Shaping a minibinder against Sm D2

A binding site that mixes exposed backbone, greasy side chains and charged groups poses an awkward problem: a partner must displace water from the surface without leaving polar atoms unpaired. Small nuclear ribonucleoprotein Sm D2, a core protein of the eukaryotic spliceosome, offers such a site where a strand lies beside a helix.

The target sequence is: MSRPMDEDTNQGGKNEEEEFNTGPLSVLMMSVKNNTQVLINCRNNKKLLGRVRAFDRHCNMVLENVREMWTEVPKTGKGKKKAQPVNKDRFISKMFLRGDSVIIVLRNPK

The starting 92-residue minibinder is: SLPKFRVKIKPGKLGEYILEIYQEGSDKPIVPALDRDRSSIIRLLREAGRDPDKPYEITLEELIEKLASFDDPNSKQIAEALQSELDFLQNQ

The predicted pose of the binder on its target:
Amino acid sequence: MSRPMDEDTNQGGKNEEEEFNTGPLSVLMMSVKNNTQVLINCRNNKKLLGRVRAFDRHCNMVLENVREMWTEVPKTGKGKKKAQPVNKDRFISKMFLRGDSVIIVLRNPK
Amino acid sequence: SLPKFRVKIKPGKLGEYILEIYQEGSDKPIVPALDRDRSSIIRLLREAGRDPDKPYEITLEELIEKLASFDDPNSKQIAEALQSELDFLQNQ
């Protein structure tokens, strides 16, 4: 499915695709078209590296082959010193991401 | 000698900000970044004396520096993401 999700249906389908190719959501469209990854920073302090399958103008997304990454500070009651942060990840084959959760989207830097 | 980059900060139709990154001397954006954290960008624009509903242009390095100076986690996350992009662009 290469076409972006479209909640309010449309009379403007061609104009919307041109906007997605050249406008602010083009980073998402490039991922859909080229099957490439984007890096998404989310409000819950998680980063998502994945491929966009579908999106809409509100940045709601269906993502595939996602690496979810975050850090945790372990709770430790034994030591007097602060615990060091630990990097965590998990893999999600497919997920829905609400646009409200998105801070910034970048193309995969590597 | 190192390439320099500018960012056009533009308000989007849905309350987001669009960060269009350009190499200096070029009219072609390299890749846009989409910023959904309005509060960090609004604060930056207000501290610069700019209308948050109008476009503003700033160097990528200055944008990173200002966001990193803000004392909140979201601004620092954006600054870190943009710094990674600058490092990538300068190592091409």

All structures and outcomes here are computed predictions, not measurements. Each design alters the parent sequence, meaning the best binder so far, and its changes carry forward only if it becomes the new parent.

The first design is p.Asp35Val/p.Gln77Arg. Binder Asp35, on the third strand, and Gln77, on the third helix, only graze the target around Ile103. The predicted consequence is greatly strengthened binding. Val35 rests against target Ile104, while Arg77 hydrogen bonds to the backbone of target Cys42 and Arg43. Replacing a charge beside a greasy patch plausibly helps, though this pair cannot apportion credit. Both changes enter the parent sequence.

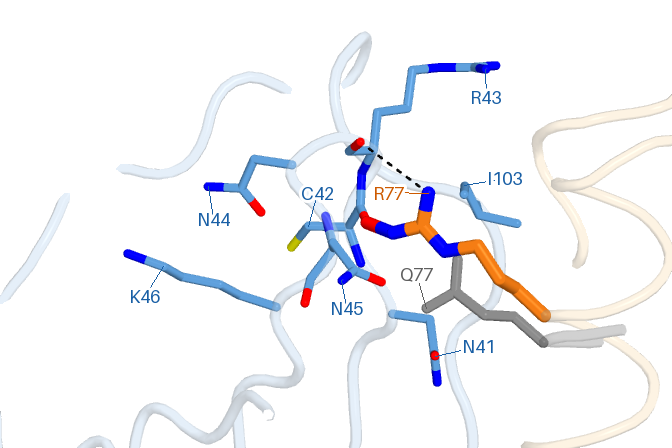
Here p.Gln77Arg appears near target Cys42, Arg43 and Ile103, with the old side chain gray, the new one orange and target residues blue. Each close-up shows one of several predicted models, with close polar atoms joined by dashes; the description keeps to bonds found in a majority of the models.

In p.Lys10Trp/p.Ile30Gly, the binder's first-strand lysine has no lasting contact, and its third-strand isoleucine hydrogen bonds through its backbone to target Arg107. Given these changes, it is expected to bind about as well as before. Trp10 merely brushes target Thr22 and Gly30 loses the bond, which therefore seems dispensable.

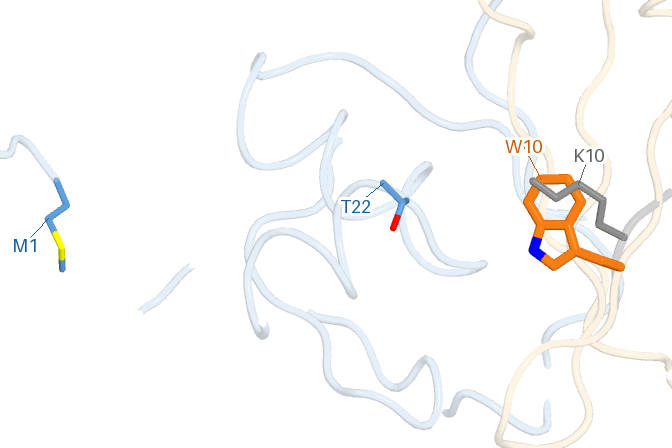
The change p.Lys10Trp is shown with target Met1 and Thr22.

Next comes p.Leu34Trp/p.Asp37Val. The binder's third-strand Leu34 touches target Pro24, Val27 and Val105, and its loop residue Asp37 pairs backbones with target Ile103. Predicted binding afterward is far weaker. Trp34 reaches target Cys59 and Val102, while Val37 touches Ile103 without the backbone bond. Either the ring's bulk or the lost pairing could be responsible.

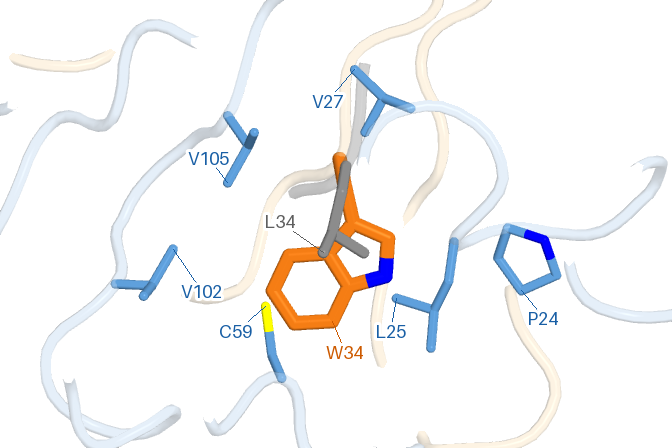
Target Pro24, Cys59 and Val105 surround p.Leu34Trp.

With p.Glu16Ile/p.Arg36Trp, the binder gives up a second-strand glutamate touching target Pro24 and a loop arginine bonded to the backbone of target His58. The modelled outcome is a large loss of binding. Ile16 still meets Pro24, and Trp36 adds greasy contacts but drops the His58 bond, suggesting that extra bulk may not replace a well-placed donor.

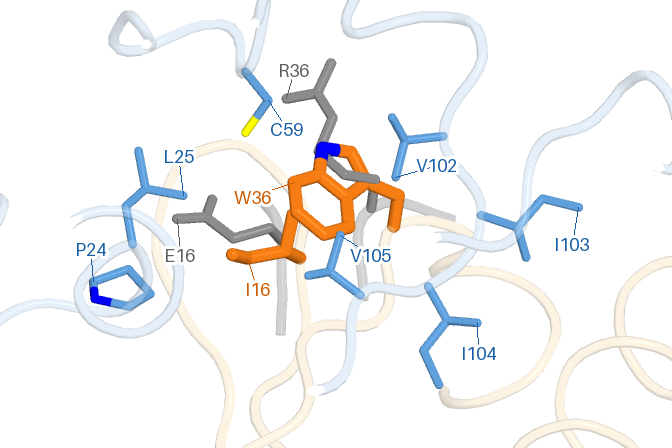
The pair p.Glu16Ile/p.Arg36Trp appears with target Pro24, Cys59 and Val102.

The change p.Leu34Val shortens the binder leucine lying against target Pro24, Val27 and Val105. Following it, the binder is expected to bind more weakly. Valine keeps the backbone bond to Val105 but trades those side-chain contacts for target Leu25, probably filling the hollow less well.

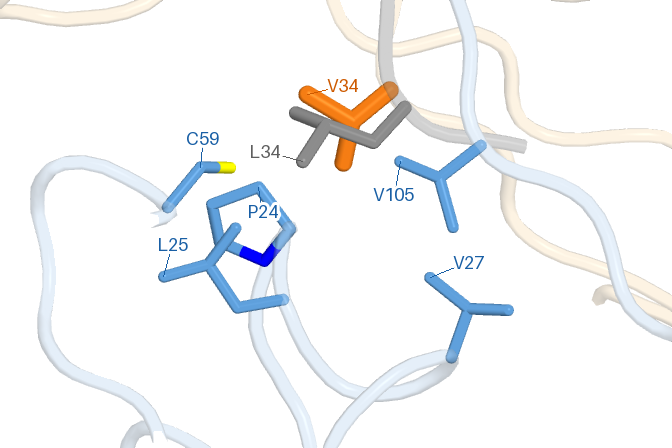
Target Pro24, Leu25 and Val105 frame p.Leu34Val.

The reversal p.Arg77Gln removes the binder arginine bonded to the backbone of target Cys42 and Arg43. Its computed consequence is strengthened binding. Gln77 hydrogen bonds with target Asn41 and Asn45, and binder Glu80 gains a salt bridge to target Lys47. A neutral amide may suit this positively charged neighborhood better. The new parent sequence differs from the start only by Val35, which thus earns credit for the earlier gain.

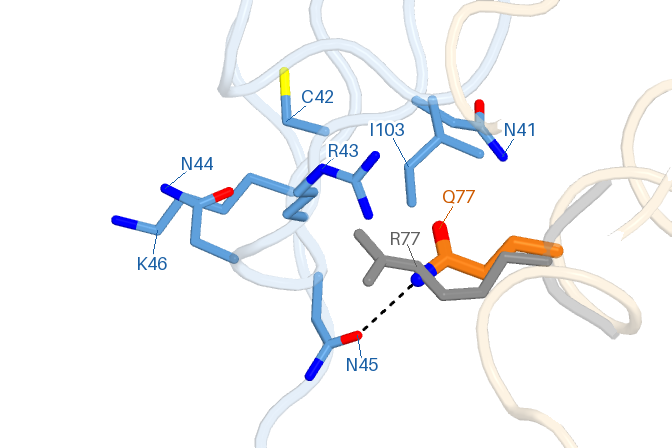
The change p.Arg77Gln is shown beside target Asn41, Arg43 and Asn45.

In p.Lys13Tyr/p.Phe88Met, the binder loses a loop lysine salt-bridged to target Glu19 and a third-helix ring resting on target Pro109. It is predicted to bind far worse. Tyr13 only skims Glu19, while Met88 still reaches Pro109. The cost could lie in the missing charge pair, the missing ring or both.

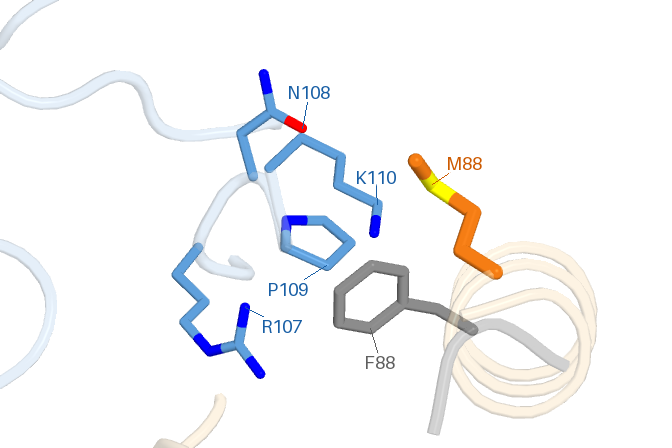
Target Arg107 and Pro109 accompany p.Phe88Met.

The design p.Ile18Phe/p.Leu34Tyr replaces the binder's second-strand Ile18 and its Leu34, both touching target Pro24. Binding afterward is predicted to be weaker. Both rings keep that contact and Phe18 adds target Gly23, but binder Arg36 leaves target Cys59. Flat rings may fit here less neatly than aliphatic chains.

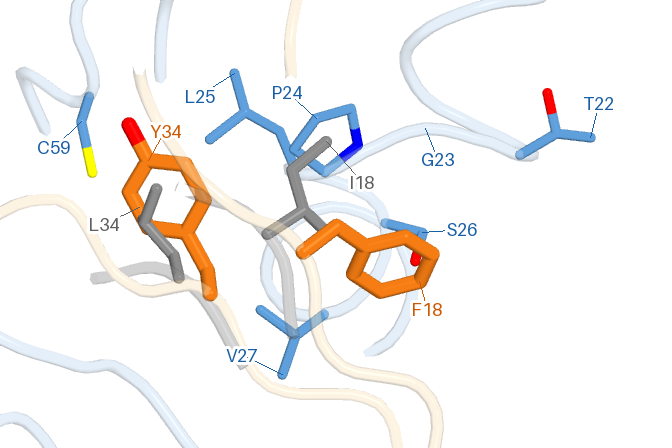
The pair p.Ile18Phe/p.Leu34Tyr appears around target Gly23, Pro24 and Cys59.

On the binder's third helix, p.Glu85Ala removes a salt bridge to target Arg107. The computed outcome is a large loss of binding. Ala85 scarcely reaches target Leu106, binder Ala33 loses that same neighbor, and binder Asp37 loses its backbone pairing. So short a side chain may unsettle the wider interface, quite apart from charge.

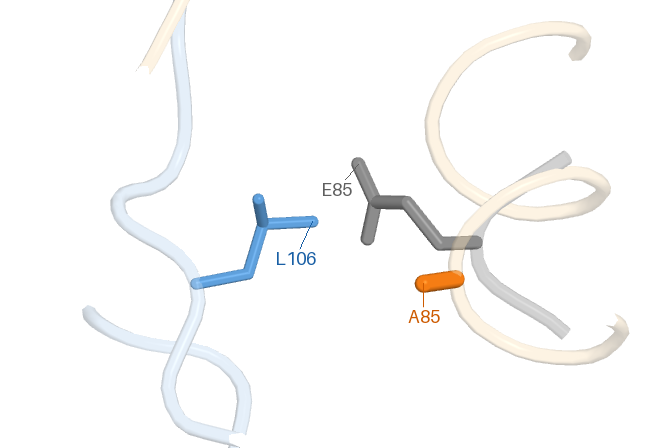
The change p.Glu85Ala is shown near target Leu106, with the old binder laid onto the new pose.

With p.Val35Tyr, a ring replaces the binder valine lying against target Ile104. The binder is then predicted to bind much more weakly. No reliable arrangement emerges for Tyr35, so crowding is only a guess.

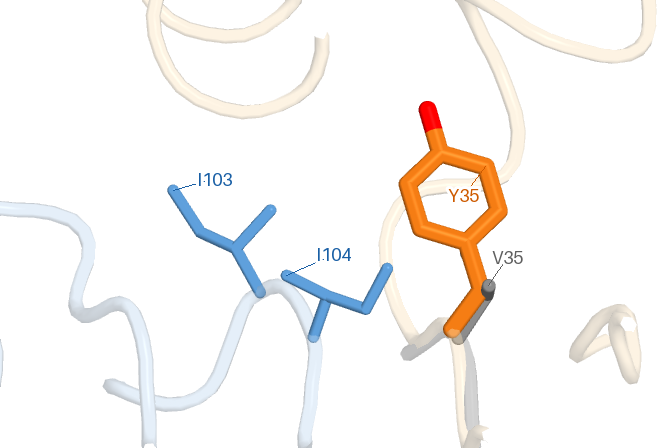
Target Ile103 and Ile104 are drawn with p.Val35Tyr.

The change p.Ile18Leu moves a branch in a binder side chain touching target Pro24. The predicted consequence is strengthened binding. Leu18 keeps that contact, while binder Lys13 and Leu14 make new ones with target Glu19, perhaps because the altered shape lets their loop settle. This becomes the parent sequence.

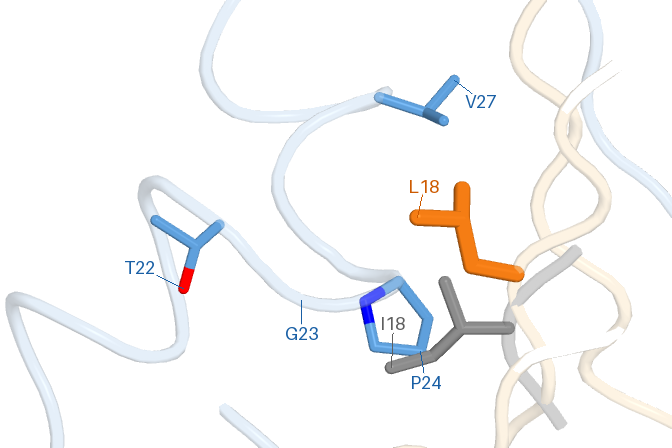
The change p.Ile18Leu appears beside target Pro24 and Val27.

In p.Ile78Ala/p.Ala81Ile, bulk moves along the binder's third helix, where Ile78 covers target Ile103 and Ile104 and Ala81 touches the latter. The binder is predicted to bind worse. Ile81 reaches target Asn41 and Ile104, but apparently cannot compensate for Ala78 hardly meeting the strand.

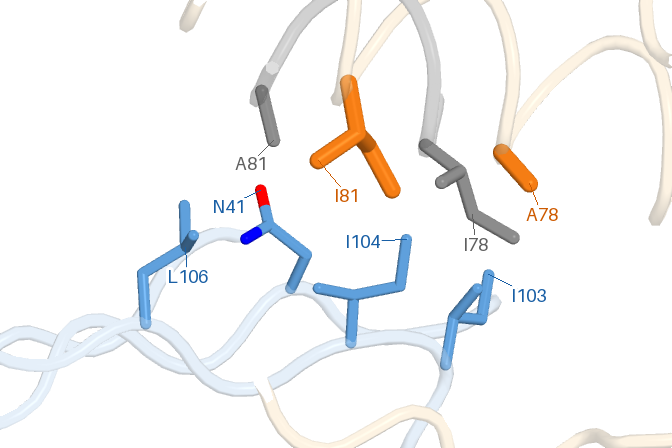
Target Asn41, Ile103 and Ile104 are shown with p.Ile78Ala/p.Ala81Ile.

The design p.Tyr17Phe/p.Pro32Ser alters two binder strand residues, a tyrosine grazing target Pro24 and a proline against target Val27. Modelled binding is about the same. Phe17 stays peripheral, and Ser32 pairs backbones with target Arg107, possibly offsetting that arginine's lost salt bridge to binder Glu85.

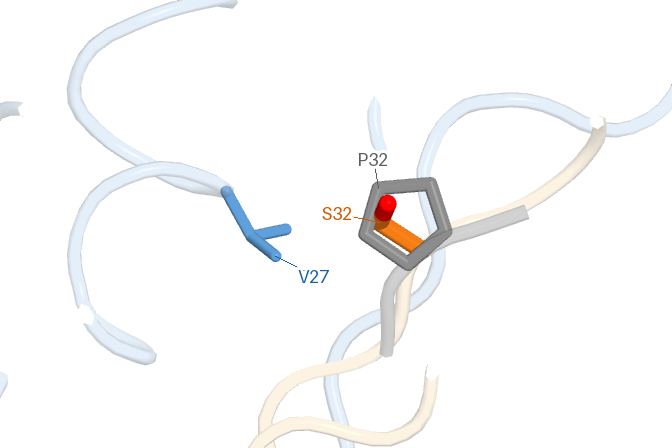
The change p.Pro32Ser is drawn with target Val27.

With p.Leu18Met/p.Val35Lys, the binder swaps residues resting on target Pro24 and Ile104, respectively. The expected outcome is a large loss of binding. Met18 touches target Gly23 and Pro24, but Lys35 makes little contact, and loop contacts with target Glu19 thin out. A charge beside the greasy strand is a plausible cause, though not an isolated one.

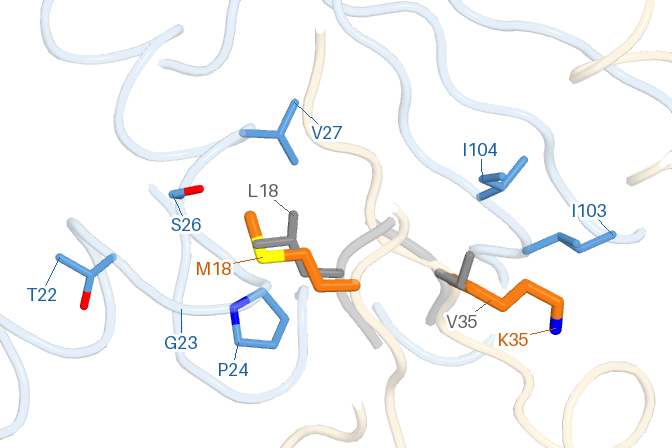
The pair p.Leu18Met/p.Val35Lys appears with target Pro24, Ile103 and Ile104.

The change p.Ala33Trp enlarges a third-strand binder residue tucked against target Ile104 and Leu106. Following it, the binder is predicted to bind more weakly. Trp33 keeps both neighbors, but binder Glu85 parts from target Leu106 and Arg107, as though the ring displaces the helix.

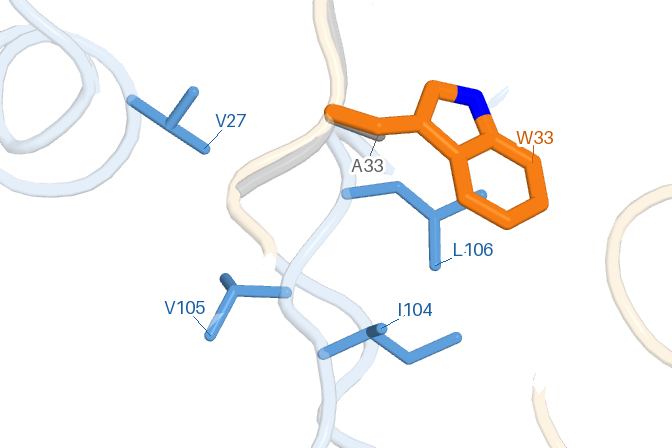
Target Ile104 and Leu106 are shown beside p.Ala33Trp.

In p.Val31Ser/p.Glu85Gln, both old binder residues engage target Arg107, the third-strand valine by packing and the glutamate by charge. The computed consequence is roughly preserved binding. Ser31 makes little contact and the salt bridge goes, but Gln85 still leans on target Leu106. Compared with alanine, this suggests that reach matters more than charge here.

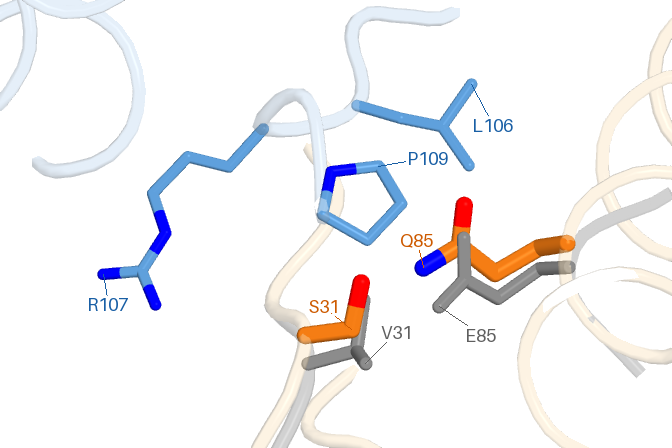
The pair p.Val31Ser/p.Glu85Gln appears near target Leu106 and Arg107.

The change p.Asn74Asp puts a charge on a third-helix binder residue touching target Ile103. The binder is expected to bind about as well as before. Asp74 keeps that contact and adds a salt bridge to target Arg43, whose benefit may be cancelled by the cost of shedding water.

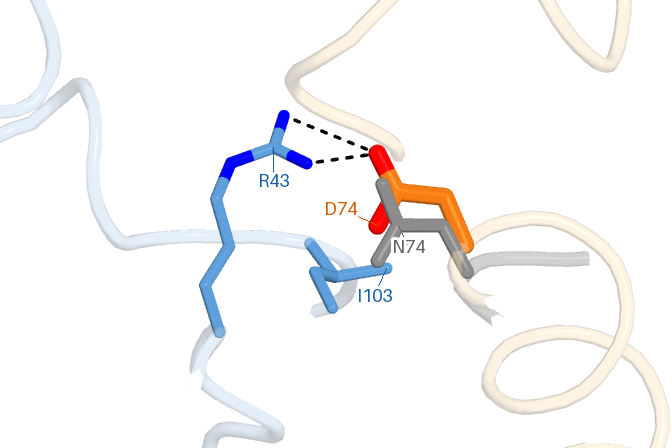
Target Arg43 and Ile103 accompany p.Asn74Asp.

With p.Leu34Ile, an isomer replaces the binder leucine nestled among target Pro24, Leu25, Val27, Leu28 and Val105. Predicted binding is far weaker. Ile34 keeps all but Leu25, while binder contacts with target Glu19 and Cys42 slip. Branching next to the backbone may shift the fit, though the contacts hardly explain so large an effect.

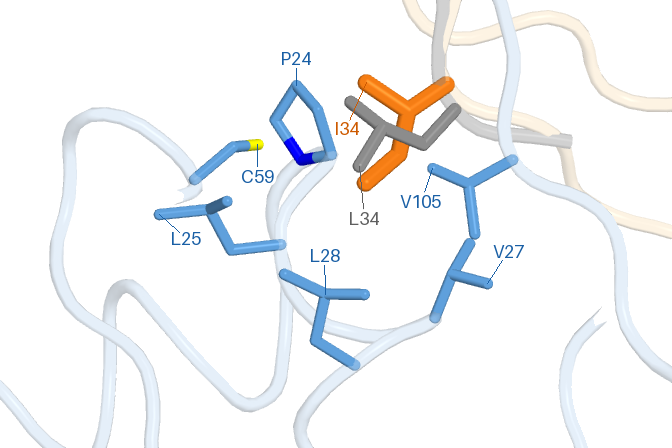
The change p.Leu34Ile is shown among target Pro24, Leu25, Val27 and Val105.

The design p.Pro32Phe replaces the third-strand binder proline against target Val27. The modelled outcome is no real change in binding. Phe32 pairs backbones with target Arg107 and touches target Pro109, while binder Glu85 and Phe88 lose those respective partners, apparently an even trade.

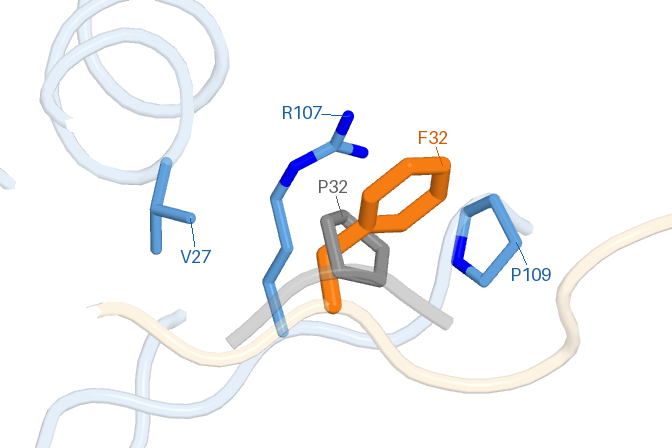
Target Val27, Arg107 and Pro109 are drawn with p.Pro32Phe.

The best design overall carries p.Ile18Leu/p.Asp35Val. It is predicted to bind far better than the start, with a confidently modelled interface.

Its sequence is: SLPKFRVKIKPGKLGEYLLEIYQEGSDKPIVPALVRDRSSIIRLLREAGRDPDKPYEITLEELIEKLASFDDPNSKQIAEALQSELDFLQNQ

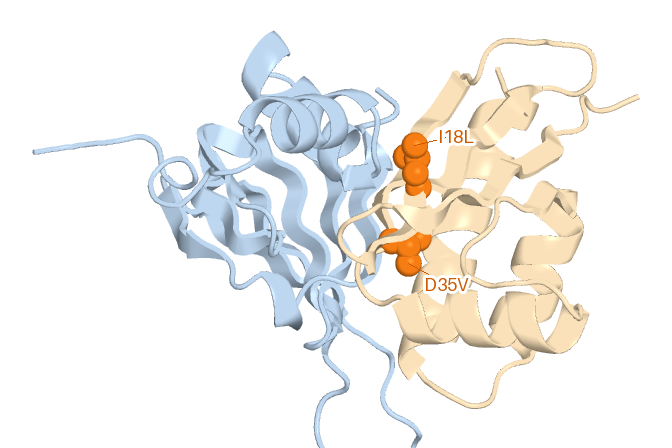
The whole complex shows the target in pale blue and the binder in pale orange, with the side chains from p.Ile18Leu/p.Asp35Val as orange spheres.

The predictions favor a binder that pairs its backbone with target Ile103 and Val105 through positions 34, 36 and 37, then covers the nearby greasy surface with closely fitted side chains. On the binder, that means leucine at 34, valine at 35, a small alanine at 33 and leucine at 18. Neutral glutamine is preferred to arginine at 77, and position 85 seems to need length more than charge. Binder Lys13, Arg36, Asp37, Ile78 and Phe88 look worth keeping, although each is changed only alongside another residue.

Binder positions 10, 17, 30, 31, 32 and 74 tolerate the substitutions tried. What the predictions disfavor are designs with a large ring at 33 through 36, a charge at 35, or any tested replacement of leucine at 34, even one of the same size.